User: A lone tryptophan sits on a strand of my target, the small ribosomal subunit protein bS6 from Bacillota. What does an antibody Fv need to bind the surface around it?

The target sequence: MNKYELALVVSAKIEDDARTATVEKAKEYITRAGGTVTEVEDWGKKKLAYEVQKMSEAYYYFIQFDAEPTVPAEVEQDVRIMDNVLRFLVVRKDEK

The starting Fv: VH: QVQLVQSGAEVKKPGSSVKVSCKASGYTFTFYNINWVRQAPGQGLEYLGIINPQFDFTNYNEKFKGRVTITADKSTSTAYMELSSLRSEDTAVYYCARDVYKWGGSRSSLAVWGQGTMVTVSS VL: DVVMTQSPLSLPVTLGQPASISCRSSQSLVGLNDINLLYWFQQRPGQSPRRLIYQASNRDSGVPDRFSGSGSGTDFTLKISRVEAEDVGVYYCMQLLQVVRTFGQGTKLEIK

Folding the sequences together gives this model.
């Protein structure tokens, strides 16, 4: 069991309900792959250093989860094709 | 041991800026957030903001919007808090604090604190 | 923002007697898995704050068992079963529902 963080960058051009649904779908991908979501950090809307798909702003979420080492790859495959997700990154954050 | 060591006390004039450092050791700096909290003499704790050092993202208490800047230097494992346009009411002890790790609803949030940095603003 | 309100703000207590501190939030602090995102801190005179209780009711390592936290949703309580001289200081609640944390005003515990 390892500790991971999914950084999720969500389009600012969608409504609040669609944004919430996007975050919930990402959590579902984690749980379906056998992970356990332990926290969702909503960092709000941030300015992007460079435009992405003609957007200068996006919403940032950091989803903390516990999982076996095979889970992150499954999550990445599912998140990569999600509508409204501009970028993502899964980081292993285990420390003693 | 996880440790946060802050820079020394400072005396500043109104209208100037102060930059407080917080050097981290004993853990992987980019894996955890650094929070900044202040306490005016005889007053309660007041949250300033937070940085995610992996992405250099910050969130600030709206009260300090436009005056507070939090940064991180990965190469030295050091977080910084800069407060501009100082006023006498900014006289306070400034603390950094770290999340140890985040499982099950942020079990470890603000578990480790720096020693504090006294900033005195006087004319 | 989530507003945290403590009562009382000043709490004089006789040694050996119980103490109780209330904390209320403007929103429910129930997070994932029904975990309450409410934290208690103690600050002794001249020291950095020390976390006592995480997630409403769990004591940190090294915190005496005379300290206990309870409550859920919007109403939380920190209790000290028998106050000792070393318990003098200011106690703060804090929410972690949002990334920008907020503290209660603090409760100053003094020996009378």
């Amino acid at each position: 069991m390892n500790k991971y963080e999914l950084a999720l960058v969500v389009s600012a051009k969608i409504e609040d309900d669609a944004r919430t649904a996007t975050v919930e779908k990402a959590k579902e991908y984690i749980t379906r792959a056998g992970g356990t979501v332990t926290e969702v950090e909503d960092w709000g809307k941030k300015k992007l250093a460079y435009e992405v798909q003609k957007m200068s702003e996006a919403y940032y979420y950091f989803i903390q989860f516990d999982a076996e080492p095979t889970v992150p790859a499954e999550v990445e495959q599912d998140v990569r094709i999600m509508d409204n997700v501009l970028r993502f990154l899964v980081v292993r954050k285990d420390e003693k | 041991q996880v440790q946060l060591v802050q820079s020394g006390a400072e005396v500043k004039k109104p209208g100037s800026s102060v930059k407080v450092s917080c050097k981290a050791s004993g853990y992987t700096f980019t894996f955890y957030n650094i929070n900044w909290v202040r306490q005016a003499p005889g007053q309660g704790l007041e949250y300033l903001g937070i940085i995610n050092p992996q992405f250099d993202f910050t969130n600030y208490n709206e009260k300090f919007k436009g005056r507070v800047t939090i940064t991180a230097d990965k190469s030295t494992s050091t977080a910084y808090m800069e407060l501009s346009s100082l006023r006498s009411e900014d006289t306070a002890v400034y603390y950094c604090a770290r999340d140890v790790y985040k499982w099950g609803g942020s079990r470890s949030s603000l578990a480790v604190w720096g020693q504090g940095t006294m900033v005195t603003v006087s004319s | 923002d989530v507003v945290m309100t403590q009562s009382p703000l000043s709490l004089p207590v006789t040694l050996g007697q119980p103490a109780s501190i209330s904390c209320r939030s403007s929103q429910s602090l129930v997070g994932l898995n029904d975990i309450n995102l409410l934290y208690w801190f103690q600050q002794r005179p001249g020291q950095s704050p020390r976390r006592l209780i995480y997630q409403a009711s769990n004591r940190d390592s090294g915190v005496p068992d005379r300290f206990s936290g309870s409550g859920s949703g919007t109403d939380f309580t920190l209790k000290i079963s028998r106050v000792e001289a070393e318990d003098v200081g200011v106690y703060y609640c804090m929410q972690l529902l949002q990334v920008v944390r907020t503290f209660g005003q603090g409760t100053k515990l003094e020996i009378k």

Advisor: Every structure and binding outcome I describe is a computed prediction, not a measurement. I mark antibody residues HC for the heavy chain or LC for the light chain, numbered sequentially along each rather than by an antibody scheme. Each design is built on, and compared with, the best one so far, which I call the incumbent.

User: Weaker or stronger in the prediction: the binder with HC F57Y?

Advisor: Weaker. The substitution adds a hydroxyl to an aromatic ring in CDR-H2, making it longer and more polar. Neither this design nor the starting Fv is placed reliably on the target, so no contact explains the loss. The start remains the incumbent.

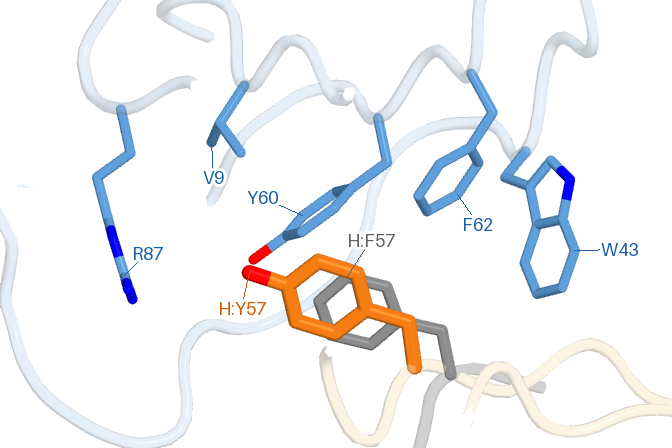
HC F57Y is shown with the old side chain in gray, the new one in orange, and target V9, W43, Y60, F62 and R87 in blue. The close-ups each come from a single predicted structure, whose polar contacts are dashed; only those that persist from model to model count as bonds in the text.

User: So if I introduce HC F31D/G104P, does predicted binding go down?

Advisor: Yes, it drops. CDR-H1 trades a hydrophobic ring for a small acid, while CDR-H3 trades flexible glycine for proline, which restricts the backbone and has no amide hydrogen to donate. Either could be costly, but the binding mode stays uncertain and their effects cannot be separated. Neither is kept.

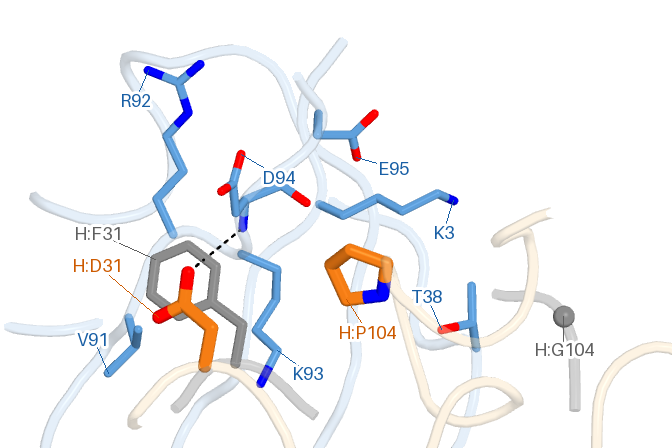
HC F31D/G104P is shown with target K3, T38 and the stretch from V91 to E95.

User: Is modelled binding gained or reduced with HC G105R/LC V99D?

Advisor: Reduced. This design puts a long, positive side chain into CDR-H3 and replaces a small hydrophobic one in CDR-L3 with an acid. Charges are expensive to bury without partners, though with no trustworthy placement that is only a possible reason. The incumbent stands.

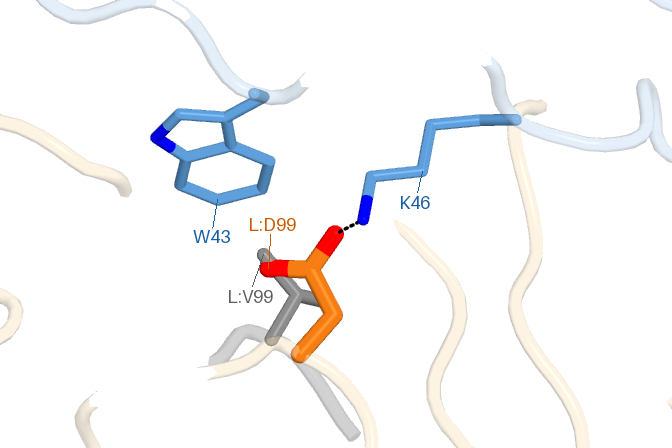
LC V99D is shown with target W43 and K46, with the old binder laid onto the new pose.

User: Would the HC G104L variant be expected to bind less well than the incumbent?

Advisor: Yes, less well. Here the CDR-H3 glycine changes alone. Leucine, like the earlier proline, adds bulk and narrows the backbone's options, so the loop may need a shape that glycine adopts more easily. There are no dependable contacts to confirm that, and the glycine stays.

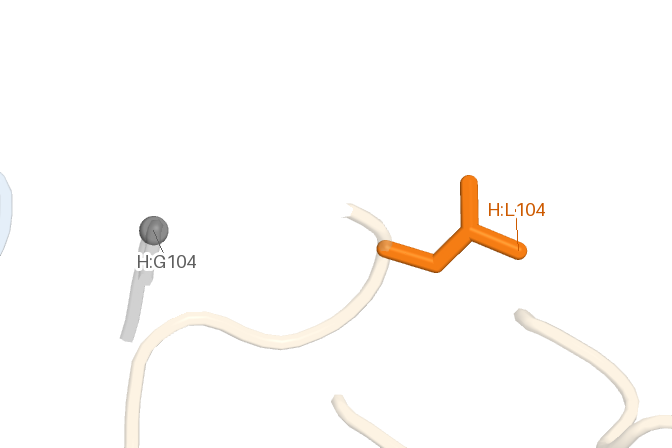
HC G104L is shown with the old binder laid onto the new pose and no target residue close enough to draw.

User: For HC F31K/N52S, which way does computed binding move, if at all?

Advisor: Downward: it deteriorates. Lysine replaces the CDR-H1 ring with a flexible, charged chain, and serine shortens a polar side chain in CDR-H2. The Fv still has no settled position, and I cannot assign the loss to either substitution. Both are dropped.

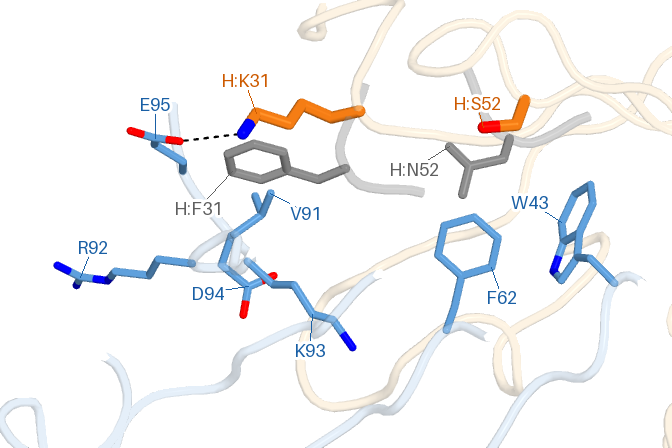
HC F31K/N52S is shown with target W43, F62 and the stretch from V91 to E95.

User: Is the binder with HC F31Q predicted to be weaker or stronger?

Advisor: Weaker. Glutamine is polar but neutral, and it is the only change, so a loss at this CDR-H1 position does not require a new charge. The geometry remains unresolved, but the missing ring is common to the aspartate, lysine and glutamine designs, which suggests that it matters. HC F31 stays.

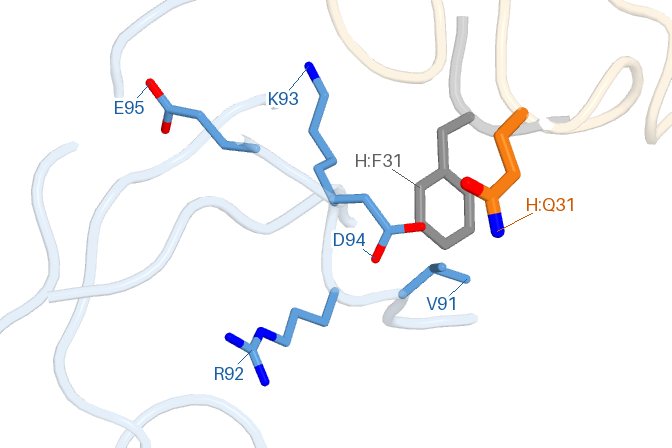
HC F31Q is shown with target V91, R92, K93, D94 and E95.

User: If I introduce HC N59D, does modelled binding go down?

Advisor: Yes, it drops. Aspartate has nearly the shape of this CDR-H2 asparagine, but is negatively charged and lacks its side-chain hydrogen bond donor. That points to chemistry more than size, although neither complex is defined well enough to name a partner. The start is still the incumbent.

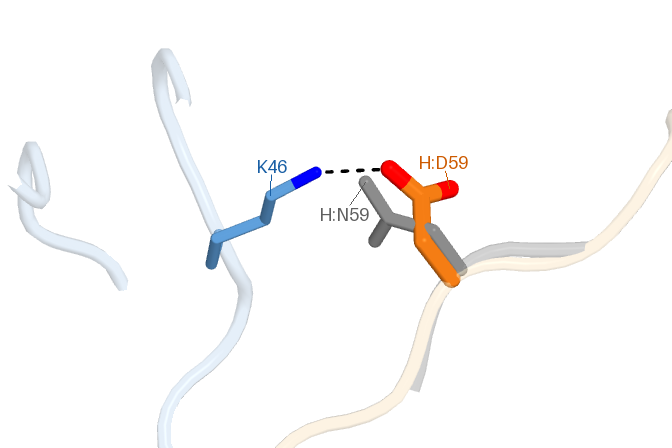
HC N59D is shown with target K46, with the old binder laid onto the new pose.

User: Is predicted binding gained or reduced with HC K102E?

Advisor: Gained. With this charge reversal in CDR-H3, the Fv goes from an uncertain placement to a well-defined one, in which the backbone of HC E102 hydrogen bonds to target K3.

Lysine has the same backbone, so that bond alone does not explain the gain. A plausible inference is that a positive charge is unwelcome in the neighbourhood of target K3, where an acid is better suited. This design becomes the incumbent.

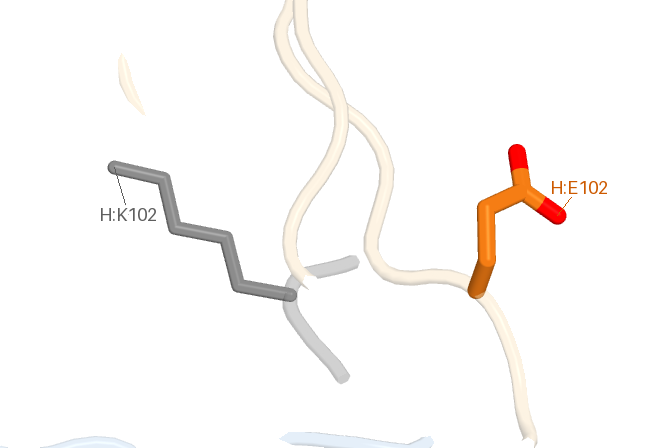
HC K102E is shown with the old binder laid onto the new pose and no target residue near enough to draw.

User: Would HC N59R/R107L be expected to bind less well than that incumbent?

Advisor: Yes, far less well. In the incumbent, HC N59 in CDR-H2 hydrogen bonds to target K46 and to the backbone of target W43. HC R107 in CDR-H3 forms salt bridges with target E39 and E41, rests against the latter, and bonds to the former through its own backbone.

The variant loses its defined placement. Arginine may crowd or repel target K46, and leucine offers the acids no polar partner, but either could account for the result. Neither is carried forward.

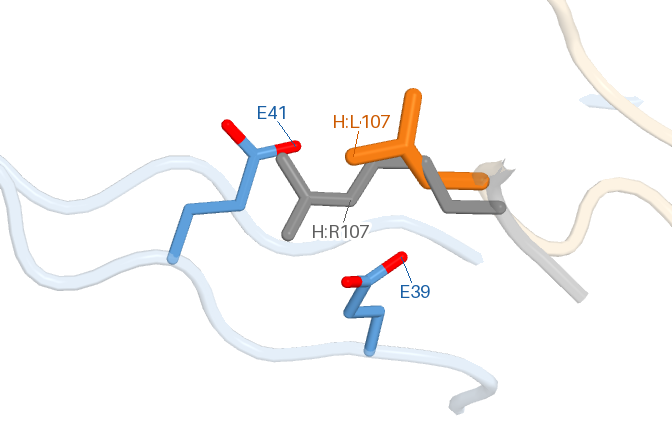
HC R107L is shown with target E39 and E41, with the variant laid onto the earlier design's pose.

User: For HC F31K on its own, what is the direction of any predicted change in binding?

Advisor: Downward, and steeply. The incumbent's HC F31 lies against target V91 and E95, while its backbone hydrogen bonds to target K93. With lysine there, no convincing complex forms in the model.

The ring probably steadies CDR-H1 where the target's last strand runs into its tail. A positive charge near target K93 may add to the damage, but loss of the ring is the reason that also fits aspartate and glutamine. The incumbent is unchanged.

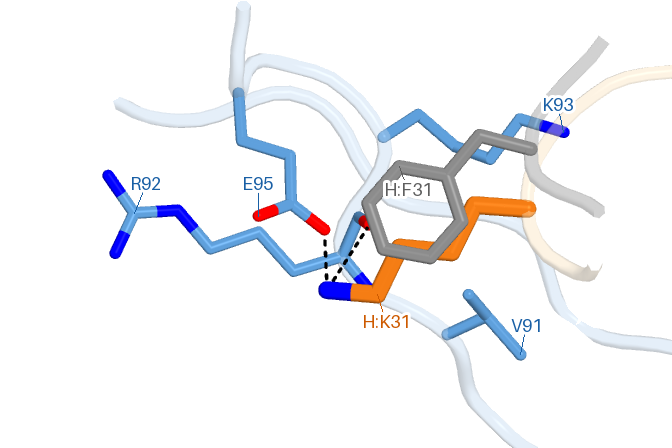
HC F31K is shown with target V91, R92, K93 and E95.

User: Weaker or stronger, as modelled: the binder with HC W103P/R107T?

Advisor: Stronger. Both substitutions are in CDR-H3. HC P103 touches target M1, N2, K3 and D94, just as the much larger tryptophan does. HC T107 gives up arginine's salt bridges, and instead sits against target E39 and hydrogen bonds to it. Elsewhere, HC N59 gains packing against target W43, and HC E102 loses its backbone bond to target K3.

Proline and a branched threonine may favor a loop shape that is worth more than the salt bridges, though this comparison credits neither alone. Both join HC K102E in the new incumbent.

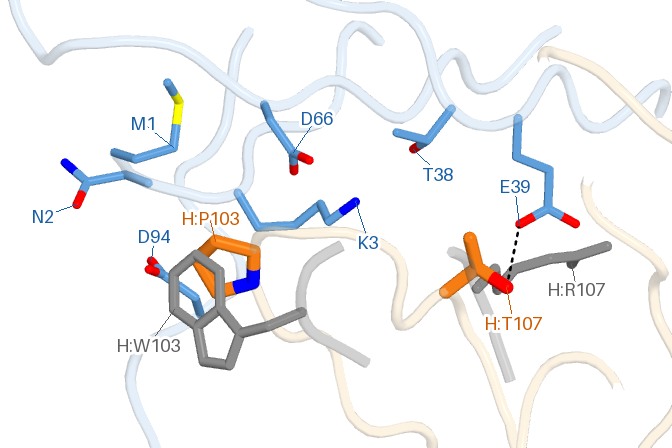
HC W103P/R107T is shown with target M1, N2, K3, T38, E39, D66 and D94.

User: So if I introduce HC T107R, does computed binding go down?

Advisor: Yes, it drops sharply. Threonine's close fit against target E39 gives way to a complex too uncertain to read, with no assurance that the salt bridges return. This reversal isolates the position: with HC P103 present, threonine is much preferred. Perhaps that version of CDR-H3 cannot accommodate a long side chain, however suitable its charge looks. HC T107 stays.

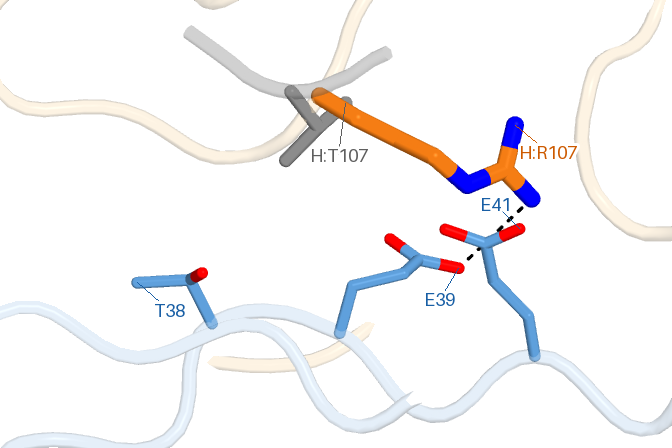
HC T107R is shown with target T38, E39 and E41.

User: Is binding predicted to be gained or reduced with HC F57V?

Advisor: Gained, by a wide margin. Phenylalanine at this CDR-H2 position meets target W43, K46 and Y60. Valine keeps those neighbours and also reaches target F62, while nearby HC F55 picks up target V9. HC N59 no longer packs against target W43, nor HC P103 against target M1.

I infer that a compact hydrophobic side chain lets the loop settle closer among the target's aromatic rings. That also fits the earlier loss with the bulkier tyrosine. This design becomes the incumbent.

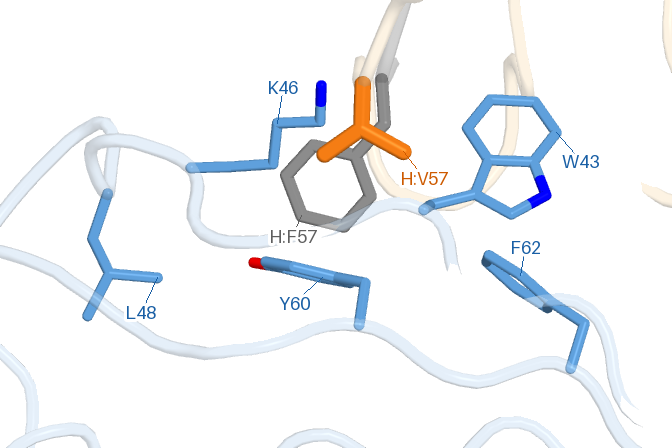
HC F57V is shown with target W43, K46, L48, Y60 and F62.

User: Would the HC N52M variant bind less well than the incumbent in the model?

Advisor: Yes, much less well. Asparagine and methionine both lie against target W43 and F62, so the direct contacts do not explain it. Farther away, HC F55 loses target V9 and HC G104 loses its backbone bond to target D66. Meanwhile HC F31 gains contact with target E95, and HC E102 regains its backbone bond to target K3.

Changes this scattered suggest that the longer side chain in CDR-H2 shifts the whole Fv, even though methionine usually suits aromatic neighbours. HC N52 is retained.

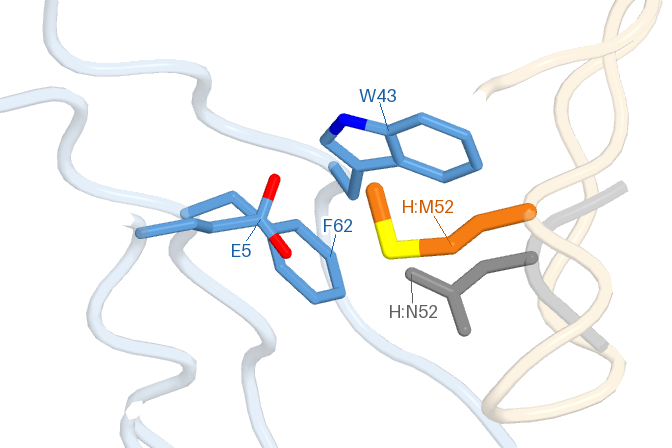
HC N52M is shown with target E5, W43 and F62.

User: For HC F55Q/Y101D, indicate the direction of any change in predicted binding.

Advisor: Downward: it deteriorates badly. In the incumbent, HC F55 in CDR-H2 covers target A7, V9, Y60, F62, R87 and L89, a largely hydrophobic patch of the sheet. HC Y101 in CDR-H3 leans on target Q64 and K93.

With both rings replaced by smaller polar groups, the Fv has no reliable placement. Lost packing is the likely cause, though the share of each substitution is unknown. The incumbent holds.

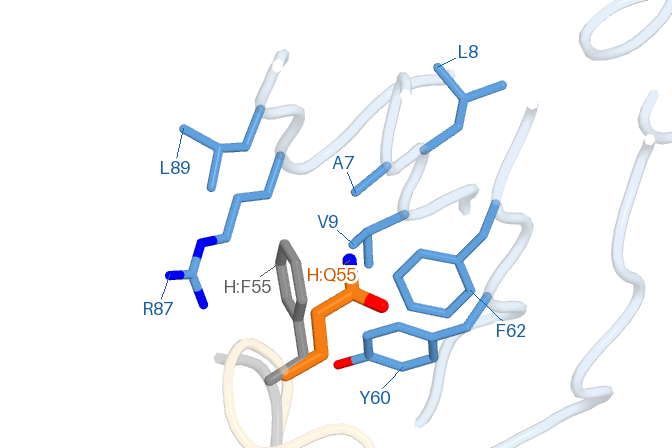
HC F55Q is shown with target A7, L8, V9, Y60, F62, R87 and L89, with the variant laid onto the earlier design's pose.

User: Which design ranks highest overall?

Advisor: The one carrying HC F57V/K102E/W103P/R107T with an unchanged LC, which is predicted to bind far better than the start.

Its sequence: VH: QVQLVQSGAEVKKPGSSVKVSCKASGYTFTFYNINWVRQAPGQGLEYLGIINPQFDVTNYNEKFKGRVTITADKSTSTAYMELSSLRSEDTAVYYCARDVYEPGGSTSSLAVWGQGTMVTVSS VL: DVVMTQSPLSLPVTLGQPASISCRSSQSLVGLNDINLLYWFQQRPGQSPRRLIYQASNRDSGVPDRFSGSGSGTDFTLKISRVEAEDVGVYYCMQLLQVVRTFGQGTKLEIK

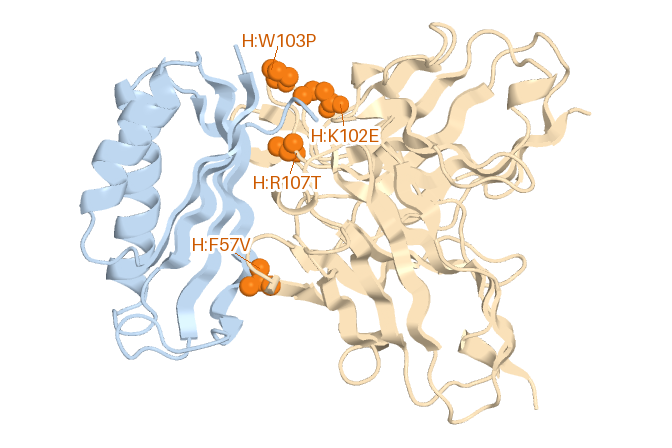
The whole final complex is shown with the target in pale blue, the binder in pale orange, and the side chains that differ from the start as orange spheres.

User: What does this target want from a binder, then?

Advisor: The predictions favor closely fitted cover for the sheet around target W43. That tryptophan is surrounded by HC N33, HC I50, HC N52, HC V57 and LC V99, all modest in size, while the ring of HC F55 covers the adjoining hydrophobic patch. HC 57 does best with a compact hydrophobic side chain, and HC 59 with a neutral amide that can hydrogen bond to target K46.

Toward the target's tail, they favor aromatics: HC F31 on target V91, HC Y32 bonding to the backbone of target K93 and E95, and HC Y101 against target Q64 and K93. Of these, only HC F31 is tested alone. In CDR-H3, they favor glutamate over lysine at HC 102, glycine at HC 104, whose backbone bonds to target D66, and threonine at HC 107 alongside proline at HC 103.

They argue against extra bulk at HC 52, HC 57 or HC 104, against polar replacements for the contacting rings, and against choosing a charge simply because its opposite lies nearby, as HC N59D and HC T107R illustrate.